Redesigning a nanobody against an Algoriphagus PIN domain protein

The target was a PIN domain-containing protein from Algoriphagus. The site lay where an early helix and the loop after it come together with both ends of the chain, forming a surface of aliphatic and aromatic side chains bordered by charged ones.

Target sequence: MVKIFLDTNVVIDLLGKRQPFFEDAKKFLILAQNGLARLFIAECSLGNLFYLAFEVYKIPQLEFSMHEFISICEIASSGKKVISQSLNSEFKDKEDGLQYYTALDNKMDFLITRDKKDFKYGYGKMPVLSPVEFFA

Starting nanobody (VHH) sequence: QVQLQESGGGLVQAGGSLRLSCAASGSTSRINPAGWYRQAPGKQREFVAISVKGGTKYAGSVKGRFTISRDNAKNTVYLQMNSLEPEDTAVYYCNVFIDDTIYWGQGTQVTVSA

Co-folded model of the target and the binder:
Amino acid sequence: MVKIFLDTNVVIDLLGKRQPFFEDAKKFLILAQNGLARLFIAECSLGNLFYLAFEVYKIPQLEFSMHEFISICEIASSGKKVISQSLNSEFKDKEDGLQYYTALDNKMDFLITRDKKDFKYGYGKMPVLSPVEFFA
Amino acid sequence: QVQLQESGGGLVQAGGSLRLSCAASGSTSRINPAGWYRQAPGKQREFVAISVKGGTKYAGSVKGRFTISRDNAKNTVYLQMNSLEPEDTAVYYCNVFIDDTIYWGQGTQVTVSA
């Protein structure tokens, strides 16, 4: 089954139903609910996800939405190797590097982000697409 | 309403080739993603190939032998199957995504004899 990694901002778009980005992001949930893809988020991103969702954006009814999301999405784990890869990489945002190398280490077929330029240092090893590009 | 028309299945000897087609009608929207899945008797439906704008992915068992392609003008997705083996015997289903909805073809039988 196709393995699709979602960056934190795409997950926030889903949880907060942030328009216009939600319209294409929700299609990943449709694929997963129909058994056509497996969705992943990095374990190392969960702290940031919770902070952004609960404290920064204060998404209404987030506990319910988070439970629904976790029932559909899988967690990709990483260890010291991924940390070293990000720190030694050309990624300017090392948190983006953590996500990228977690996805690569877990053999994801696609990495999905609205900010492709933040992932340009990984191009050629794993396709990096926006939600719009994936469904275009 | 969207309708899918699958064709190209049949009986073929091992080492042979088949080309499956799946044409979507009843919508002017592009099909994306589009894919092929298969189900052998007594087994679960399994992924074969997917086409998205940014690339293609194949199941390991078919990589190098099968090629997914599409004709956007005809809203049609194809599966070129080369070097067929008896283990490729299954019902093949196209799957297309149009306007937030997933559509499945009715299935086409592919039988590969030794």
């Amino acid at each position: 089954m196709v393995k699709i990694f979602l960056d934190t901002n795409v997950v926030i778009d889903l949880l907060g139903k942030r328009q216009p980005f939600f319209e294409d992001a929700k299609k990943f949930l449709i694929l997963a609910q129909n058994g056509l893809a497996r969705l992943f988020i990095a374990e190392c991103s969960l702290g940031n996800l919770f902070y952004l969702a609960f404290e920064v954006y204060k998404i209404p009814q987030l506990e319910f939405s988070m439970h629904e999301f976790i029932s559909i999405c899988e967690i990709a784990s990483s260890g010291k190797k991924v940390i070293s890869q990000s720190l030694n990489s050309e990624f300017k945002d090392k948190e983006d590097g953590l996500q990228y190398y977690t996805a690569l280490d877990n053999k994801m077929d696609f990495l999905i982000t609205r900010d492709k330029k933040d992932f340009k240092y990984g191009y050629g090893k794993m396709p990096v697409l926006s939600p719009v590009e994936f469904f275009a | 309403q969207v309708q899918l028309q699958e064709s190209g299945g049949g009986l073929v000897q091992a080492g042979g080739s088949l080309r499956l087609s799946c044409a979507a009608s009843g919508s002017t929207s592009r099909i994306n993603p589009a894919g092929w899945y298969r189900q052998a008797p007594g087994k679960q439906r399994e992924f074969v190939a997917i086409s998205v704008k940014g690339g293609t992915k194949y199941a390991g068992s078919v990589k190098g032998r099968f090629t997914i392609s599409r004709d956007n003008a005809k809203n049609t997705v194809y599966l070129q199957m080369n070097s067929l083996e008896p283990e490729d015997t299954a019902v093949y289903y196209c799957n297309v995504f149009i306007d937030d909805t997933i559509y499945w073809g009715q299935g086409t039988q592919v039988t590969v004899s030794a």

Nothing was measured in a laboratory: all structures and outcomes were computed. Residues are numbered sequentially along each chain, without an antibody numbering scheme, and CDR1, CDR2 and CDR3 are the nanobody's variable loops. Each trial was built on and compared with the best design so far, called the current lead.

The first trial was P33V/I102V. In the starting binder, Pro33 of CDR1 rested against target Leu31, Phe134 and Phe135, while Ile102 of CDR3 met target Ile30, Asn34 and Leu36. The prediction was that these substitutions would probably improve binding, and the variant became the current lead. Val33 kept both phenylalanines but left Leu31, Val102 no longer reached Ile30, and binder Asn32 lost its hydrogen bonds to the backbone of target Phe134 and Ala136. These losses did not explain the gain, and neither substitution could be credited alone.

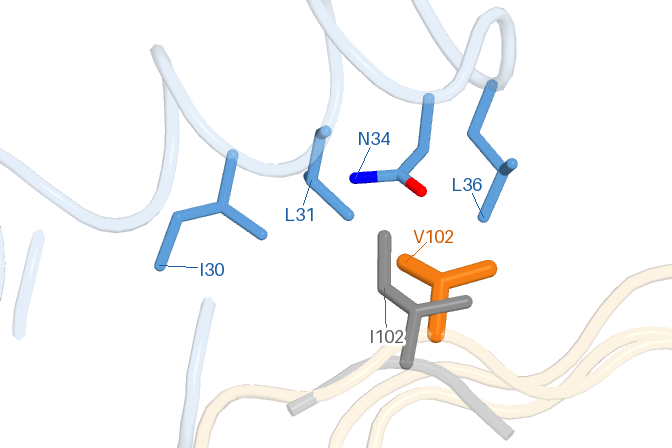
I102V beside target Ile30, Leu31, Asn34 and Leu36, with the old side chain in gray, the new one in orange and target residues in blue. These views use one predicted model apiece and draw its polar contacts as dashes; the discussion ignores those that don't recur across predictions.

The second trial, R30G/K53F, replaced binder Arg30, which had no persistent partner on the target, and Lys53 of CDR2, which lay against the target's last residue, Ala136. In terms of predicted binding, the variant was essentially unchanged, and it was not kept. Phe53 met the same alanine, and binder Asp100 switched its salt bridge from target Lys27 to Lys26. The aromatic ring apparently found little extra surface to cover.

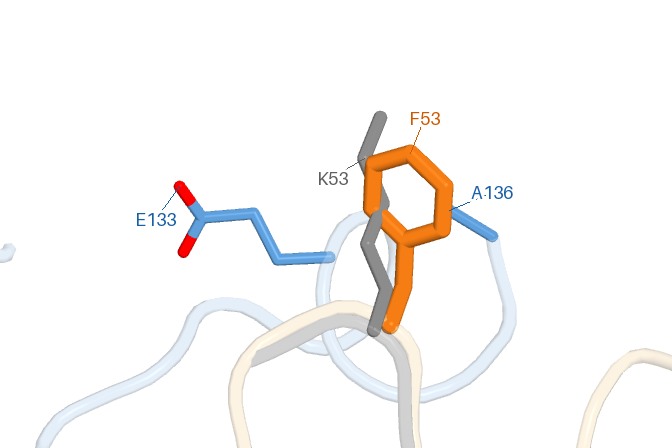
K53F beside target Glu133 and Ala136.

The third trial, K53R, exchanged the binder lysine next to target Ala136 for another long, positive side chain. The variant showed about the same computed binding, so the lead stayed. Arg53 also leaned on Ala136 and formed no salt bridge, suggesting that its guanidinium group added nothing useful.

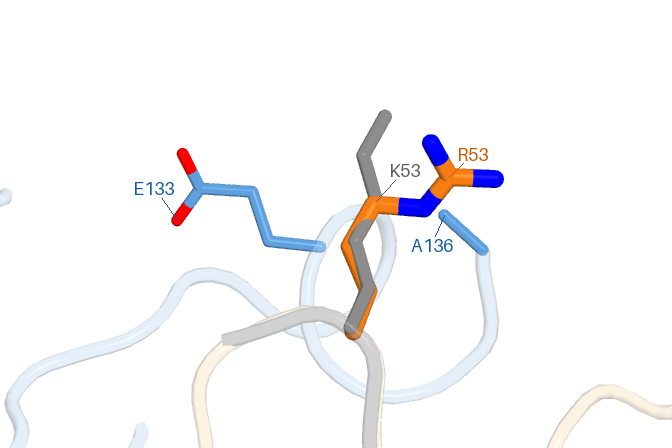
K53R with target Glu133 and Ala136.

The fourth trial, R30S/V52I, changed the binder's unengaged Arg30 together with Val52, which touched target Phe110 and Phe134. Computed against the current lead, the outcome was flat, and the pair was dropped. Ile52 met the same rings, while binder Val33 lost touch with Phe134. The larger aliphatic side chain seemed to fit without reaching a new partner.

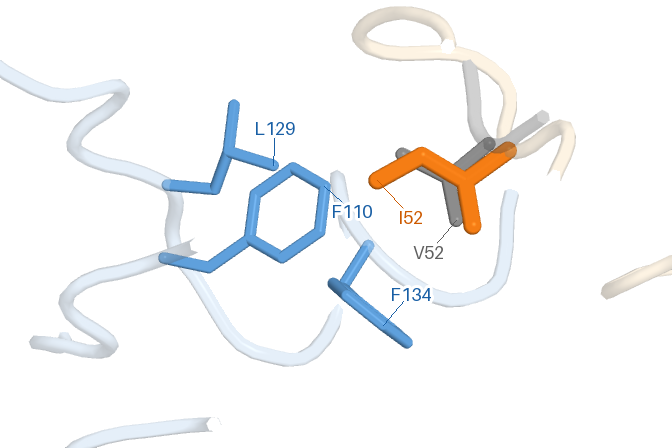
V52I among target Phe110, Leu129 and Phe134.

The fifth trial was N32E, in CDR1. Binder Asn32 lay against target Phe135 and formed a hydrogen bond to its backbone. If this substitution were made, binding would be expected to improve, and it was carried into the current lead. Glu32 gave up the hydrogen bond but stayed against Phe135 and formed a salt bridge with target Lys27, which binder Asp100 released. Glutamate here may have been the better-placed partner for that lysine, enough to outweigh the nearby negative charge of target Asp24.

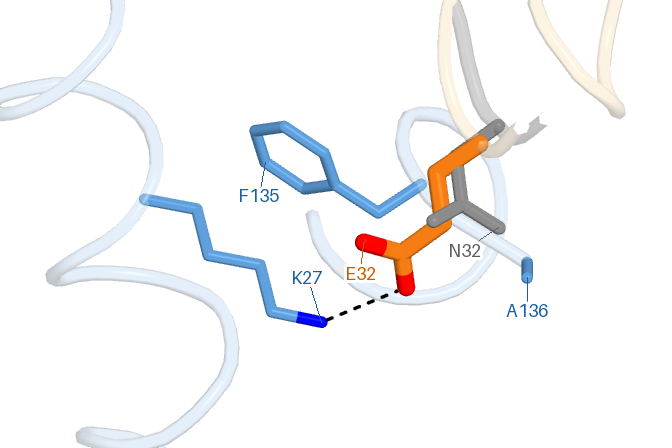
N32E with target Lys27, Phe135 and Ala136.

The sixth trial, I50S/K57R, altered CDR2, where Ile50 contacted target Val2 and Phe110, and Lys57 contacted target Asp109 and Phe110. Predicted binding was impaired, and the lead was retained. Ser50 only grazed Val2, while Arg57 left Phe110, reached Val2 and formed a salt bridge with Asp109. Losing nonpolar cover over this patch probably cost more than the ion pair returned, although the two substitutions were not tested separately.

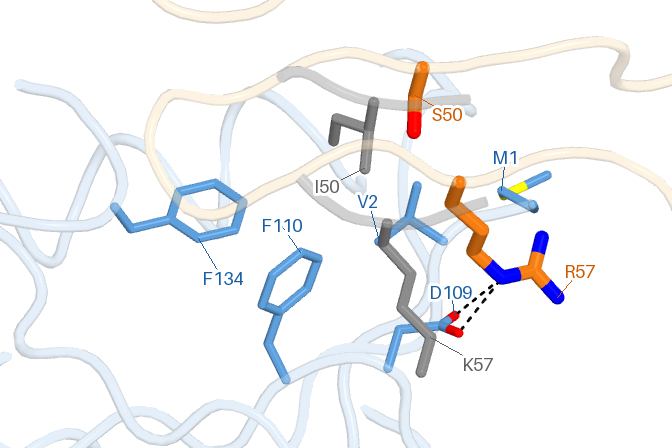
I50S/K57R with target Met1, Val2, Asp109, Phe110 and Phe134.

The seventh trial was V52T/V102I. Binder Val52 now touched target Phe134, and Val102, here returned to its starting identity, touched target Asn34 and Leu36. The variant showed much the same modelled binding and was set aside. Thr52 stayed on Phe134, and Ile102 extended to target Ile30 and Leu31. The neutral result hinted that P33V had mattered more in the first trial, though the accompanying threonine left this uncertain.

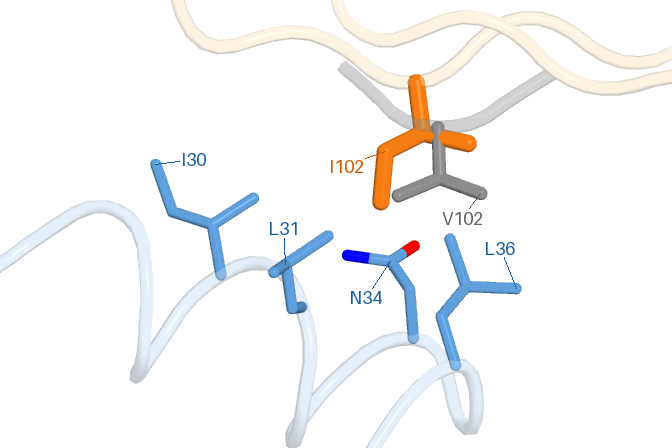
V102I beside target Ile30, Leu31, Asn34 and Leu36.

The eighth trial, E32F, replaced the binder glutamate that paired with target Lys27, touched Phe135 and sat near Asp24. Relative to the current lead, the computed outcome was strongly negative for binding, so Glu32 stayed. Phe32 lay against target Phe135 and Ala136 but could not form an ion pair, and binder Val33 lost contact with target Phe134. Since glutamate had outperformed both asparagine and phenylalanine, its negative charge was the likely asset.

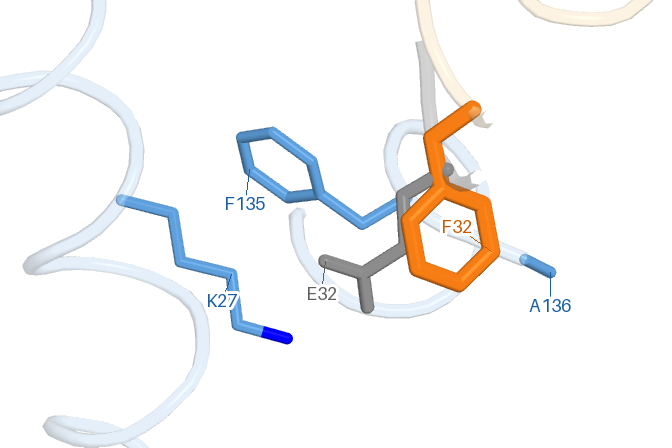
E32F with target Lys27, Phe135 and Ala136.

The ninth trial was R30P. In the current lead, binder Arg30 just brushed target Phe135 and Ala136. With this substitution, binding was predicted to stay about where it was, and the lead remained. Pro30 made no lasting contact, which suggested that the arginine's light touch contributed little and that the loop could accept a more constrained backbone.

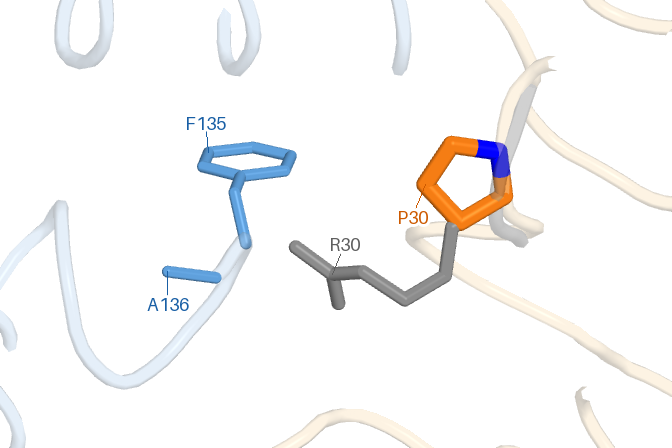
R30P near target Phe135 and Ala136.

The tenth trial made V52T alone, at the binder valine resting on target Phe134. As to expected binding, the variant was unchanged, and it was not adopted. Threonine has nearly the shape of valine, with a hydroxyl in place of a methyl group, and that likeness probably preserved the contact with the ring.

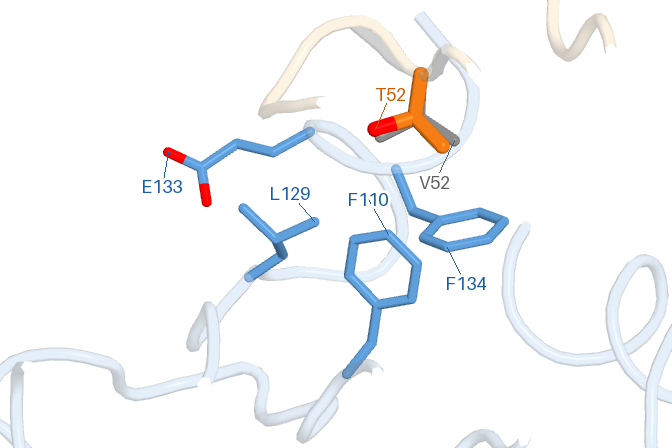
V52T among target Phe110, Leu129, Glu133 and Phe134.

The eleventh trial, F97I, changed a CDR3 residue whose ring lay among target Lys27, Ile30, Leu31 and Phe135. The variant showed far poorer predicted binding and was discarded. Ile97 retained only Leu31, and a salt bridge gained between binder Lys57 and target Asp109 did not make up the difference. Hydrophobic character alone seemed insufficient: the broad ring was probably needed to span from the target's early helix to its C-terminal one.

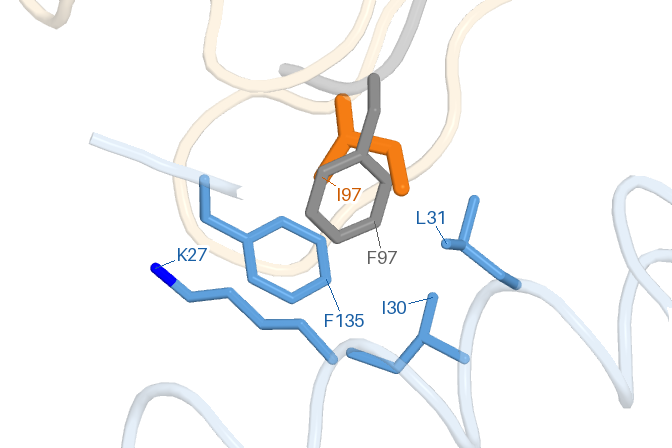
F97I among target Lys27, Ile30, Leu31 and Phe135.

The twelfth trial made V52I by itself, enlarging the binder side chain next to target Phe134. The computed comparison with the current lead came out level, and valine stayed. Ile52 reached target Phe110 as well as Phe134, but the added contact brought no evident benefit. All three beta-branched residues appeared to serve about equally here.

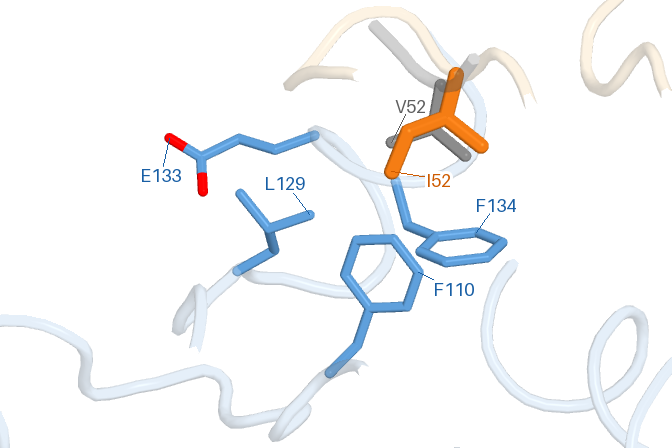
V52I with target Phe110, Leu129, Glu133 and Phe134.

The thirteenth trial, R30K, kept the positive charge of the binder residue that skimmed target Phe135 and Ala136. If it were made, binding would be expected to change little, and the lead stood. Lys30 made only a glancing contact with Ala136, consistent with a position at the margin of the interface.

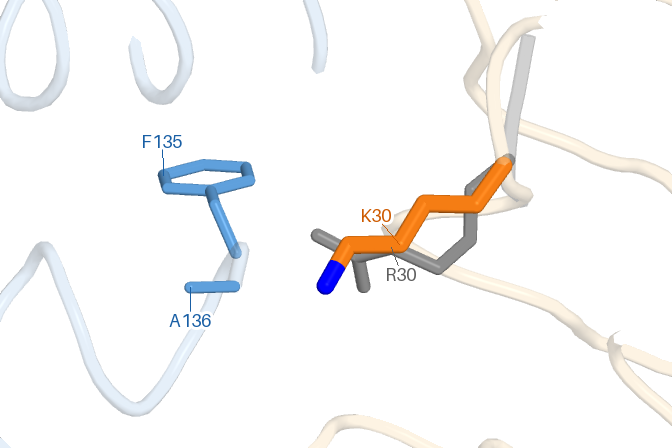
R30K near target Phe135 and Ala136.

The fourteenth trial, D100R, reversed the charge of a CDR3 residue that lay against target Ile30. The variant was about unchanged in predicted binding and was not kept. Arg100 still touched Ile30 and formed a salt bridge with target Glu23, but it also came close to the positive target Lys26. Attraction and repulsion may have cancelled along this stretch of mixed charge, though contacts also shifted elsewhere.

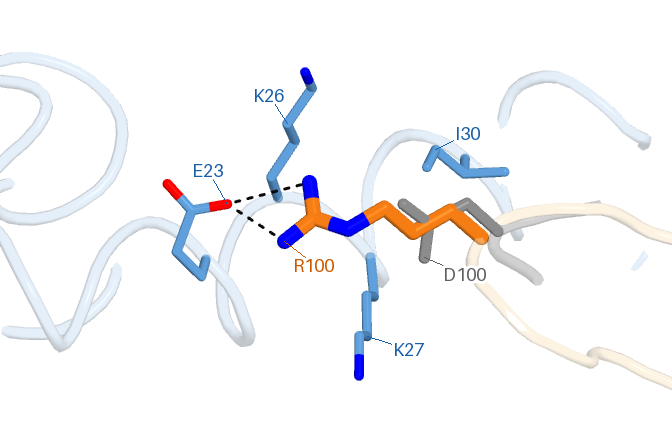
D100R with target Glu23, Lys26, Lys27 and Ile30.

The fifteenth trial was G54D/V102F. Binder Gly54 shared a main-chain hydrogen bond with target Glu133, and binder Val102 sat against target Asn34 and Leu36. The variant showed poorer computed binding, leaving the lead in place. Asp54 kept the hydrogen bond but brought a negative charge next to Glu133. Phe102 reached target Leu31, while binder Phe97 lost that contact and binder Tyr37 lost its hydrogen bond to the Leu36 backbone. Charge repulsion, crowding of Phe97 or both could have been responsible.

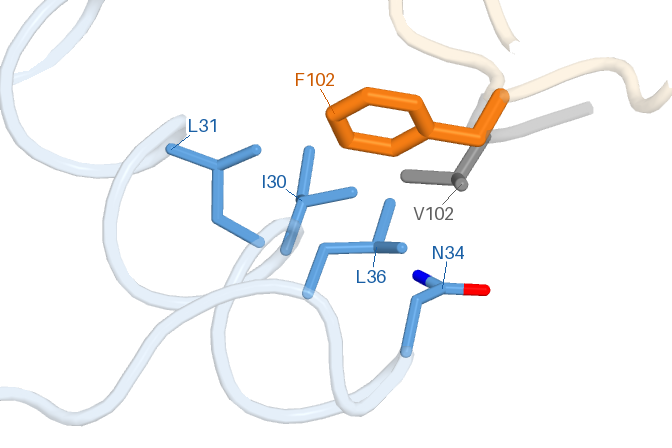
V102F beside target Ile30, Leu31, Asn34 and Leu36.

The seventeen-atom arginine side chain was not needed to reach far at binder position 30, where it only brushed target Phe135 and Ala136, and the sixteenth trial, R30M, replaced it. Computed against the current lead, binding was flat, and arginine stayed. Met30 found no regular partner, again suggesting that this position contributed little.

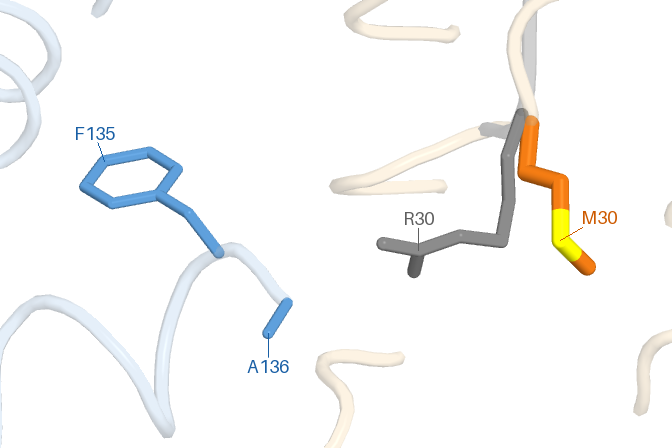
R30M near target Phe135 and Ala136.

The seventeenth trial, K53G, removed the binder side chain that rested on target Ala136. The prediction was that this substitution would greatly improve binding, and the variant became the current lead. Gly53 formed a main-chain hydrogen bond with target Phe134, although binder Tyr37 lost its hydrogen bond to target Leu36. Glycine's small size and conformational freedom probably let CDR2 settle against the target backbone more easily than lysine, arginine or phenylalanine did. The new bond was unlikely to be the whole explanation, since Lys53 had also made it in the G54D/V102F variant.

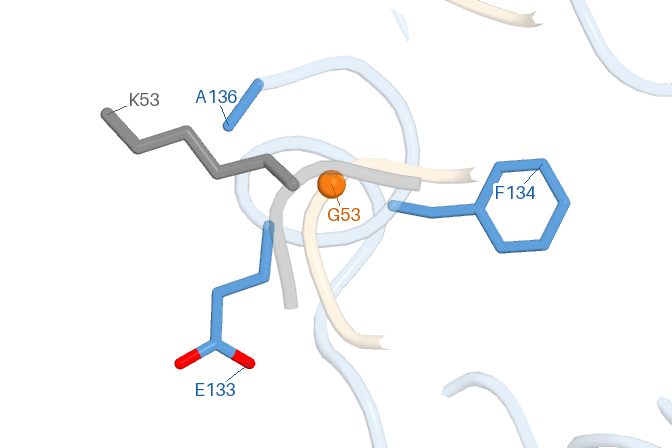
K53G with target Glu133, Phe134 and Ala136.

The best design overall was therefore N32E/P33V/K53G/I102V. It was predicted to bind far better than the starting nanobody, and its interface was modelled with confidence.

Final sequence: QVQLQESGGGLVQAGGSLRLSCAASGSTSRIEVAGWYRQAPGKQREFVAISVGGGTKYAGSVKGRFTISRDNAKNTVYLQMNSLEPEDTAVYYCNVFIDDTVYWGQGTQVTVSA

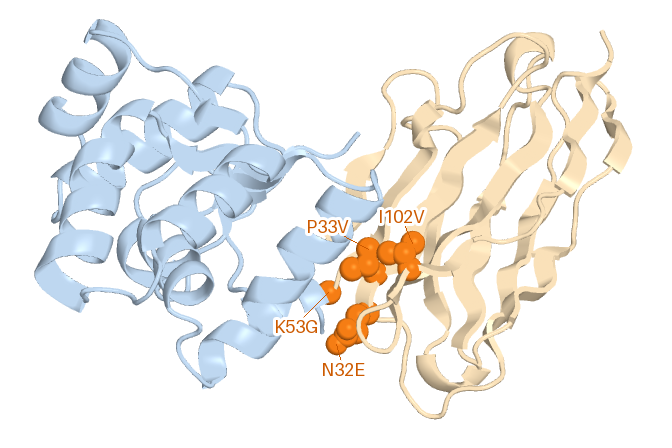
The final complex, with the target in pale blue, the binder in pale orange and the side chains that differ from the start as orange spheres.

Against this target, the predictions favored a nonpolar core built around an aromatic ring at binder position 97, spanning target Lys27, Ile30, Leu31 and Phe135. Beside it they favored glutamate at binder position 32 to pair with target Lys27, and glycine at 53 to meet the backbone of target Phe134. The binder's valines at 33 and 102 were favored as a pair, with isoleucine apparently acceptable at 102. In the final model, binder Phe47 and Ile50 covered target Val2, and binder Tyr37, Asn95 and Trp104 surrounded target Leu36, though of these only Ile50 was varied.

Binder position 30 accepted everything tried, 52 accepted any beta-branched side chain, and 100 accepted either aspartate or arginine. The predictions weighed most heavily against trading the ring at 97 for a smaller aliphatic group or the charge at 32 for a ring. Less certainly, because the substitutions came in pairs, they also disfavored a small polar residue at 50 combined with arginine at 57, and an acid at 54, next to target Glu133, combined with a bulky ring at 102.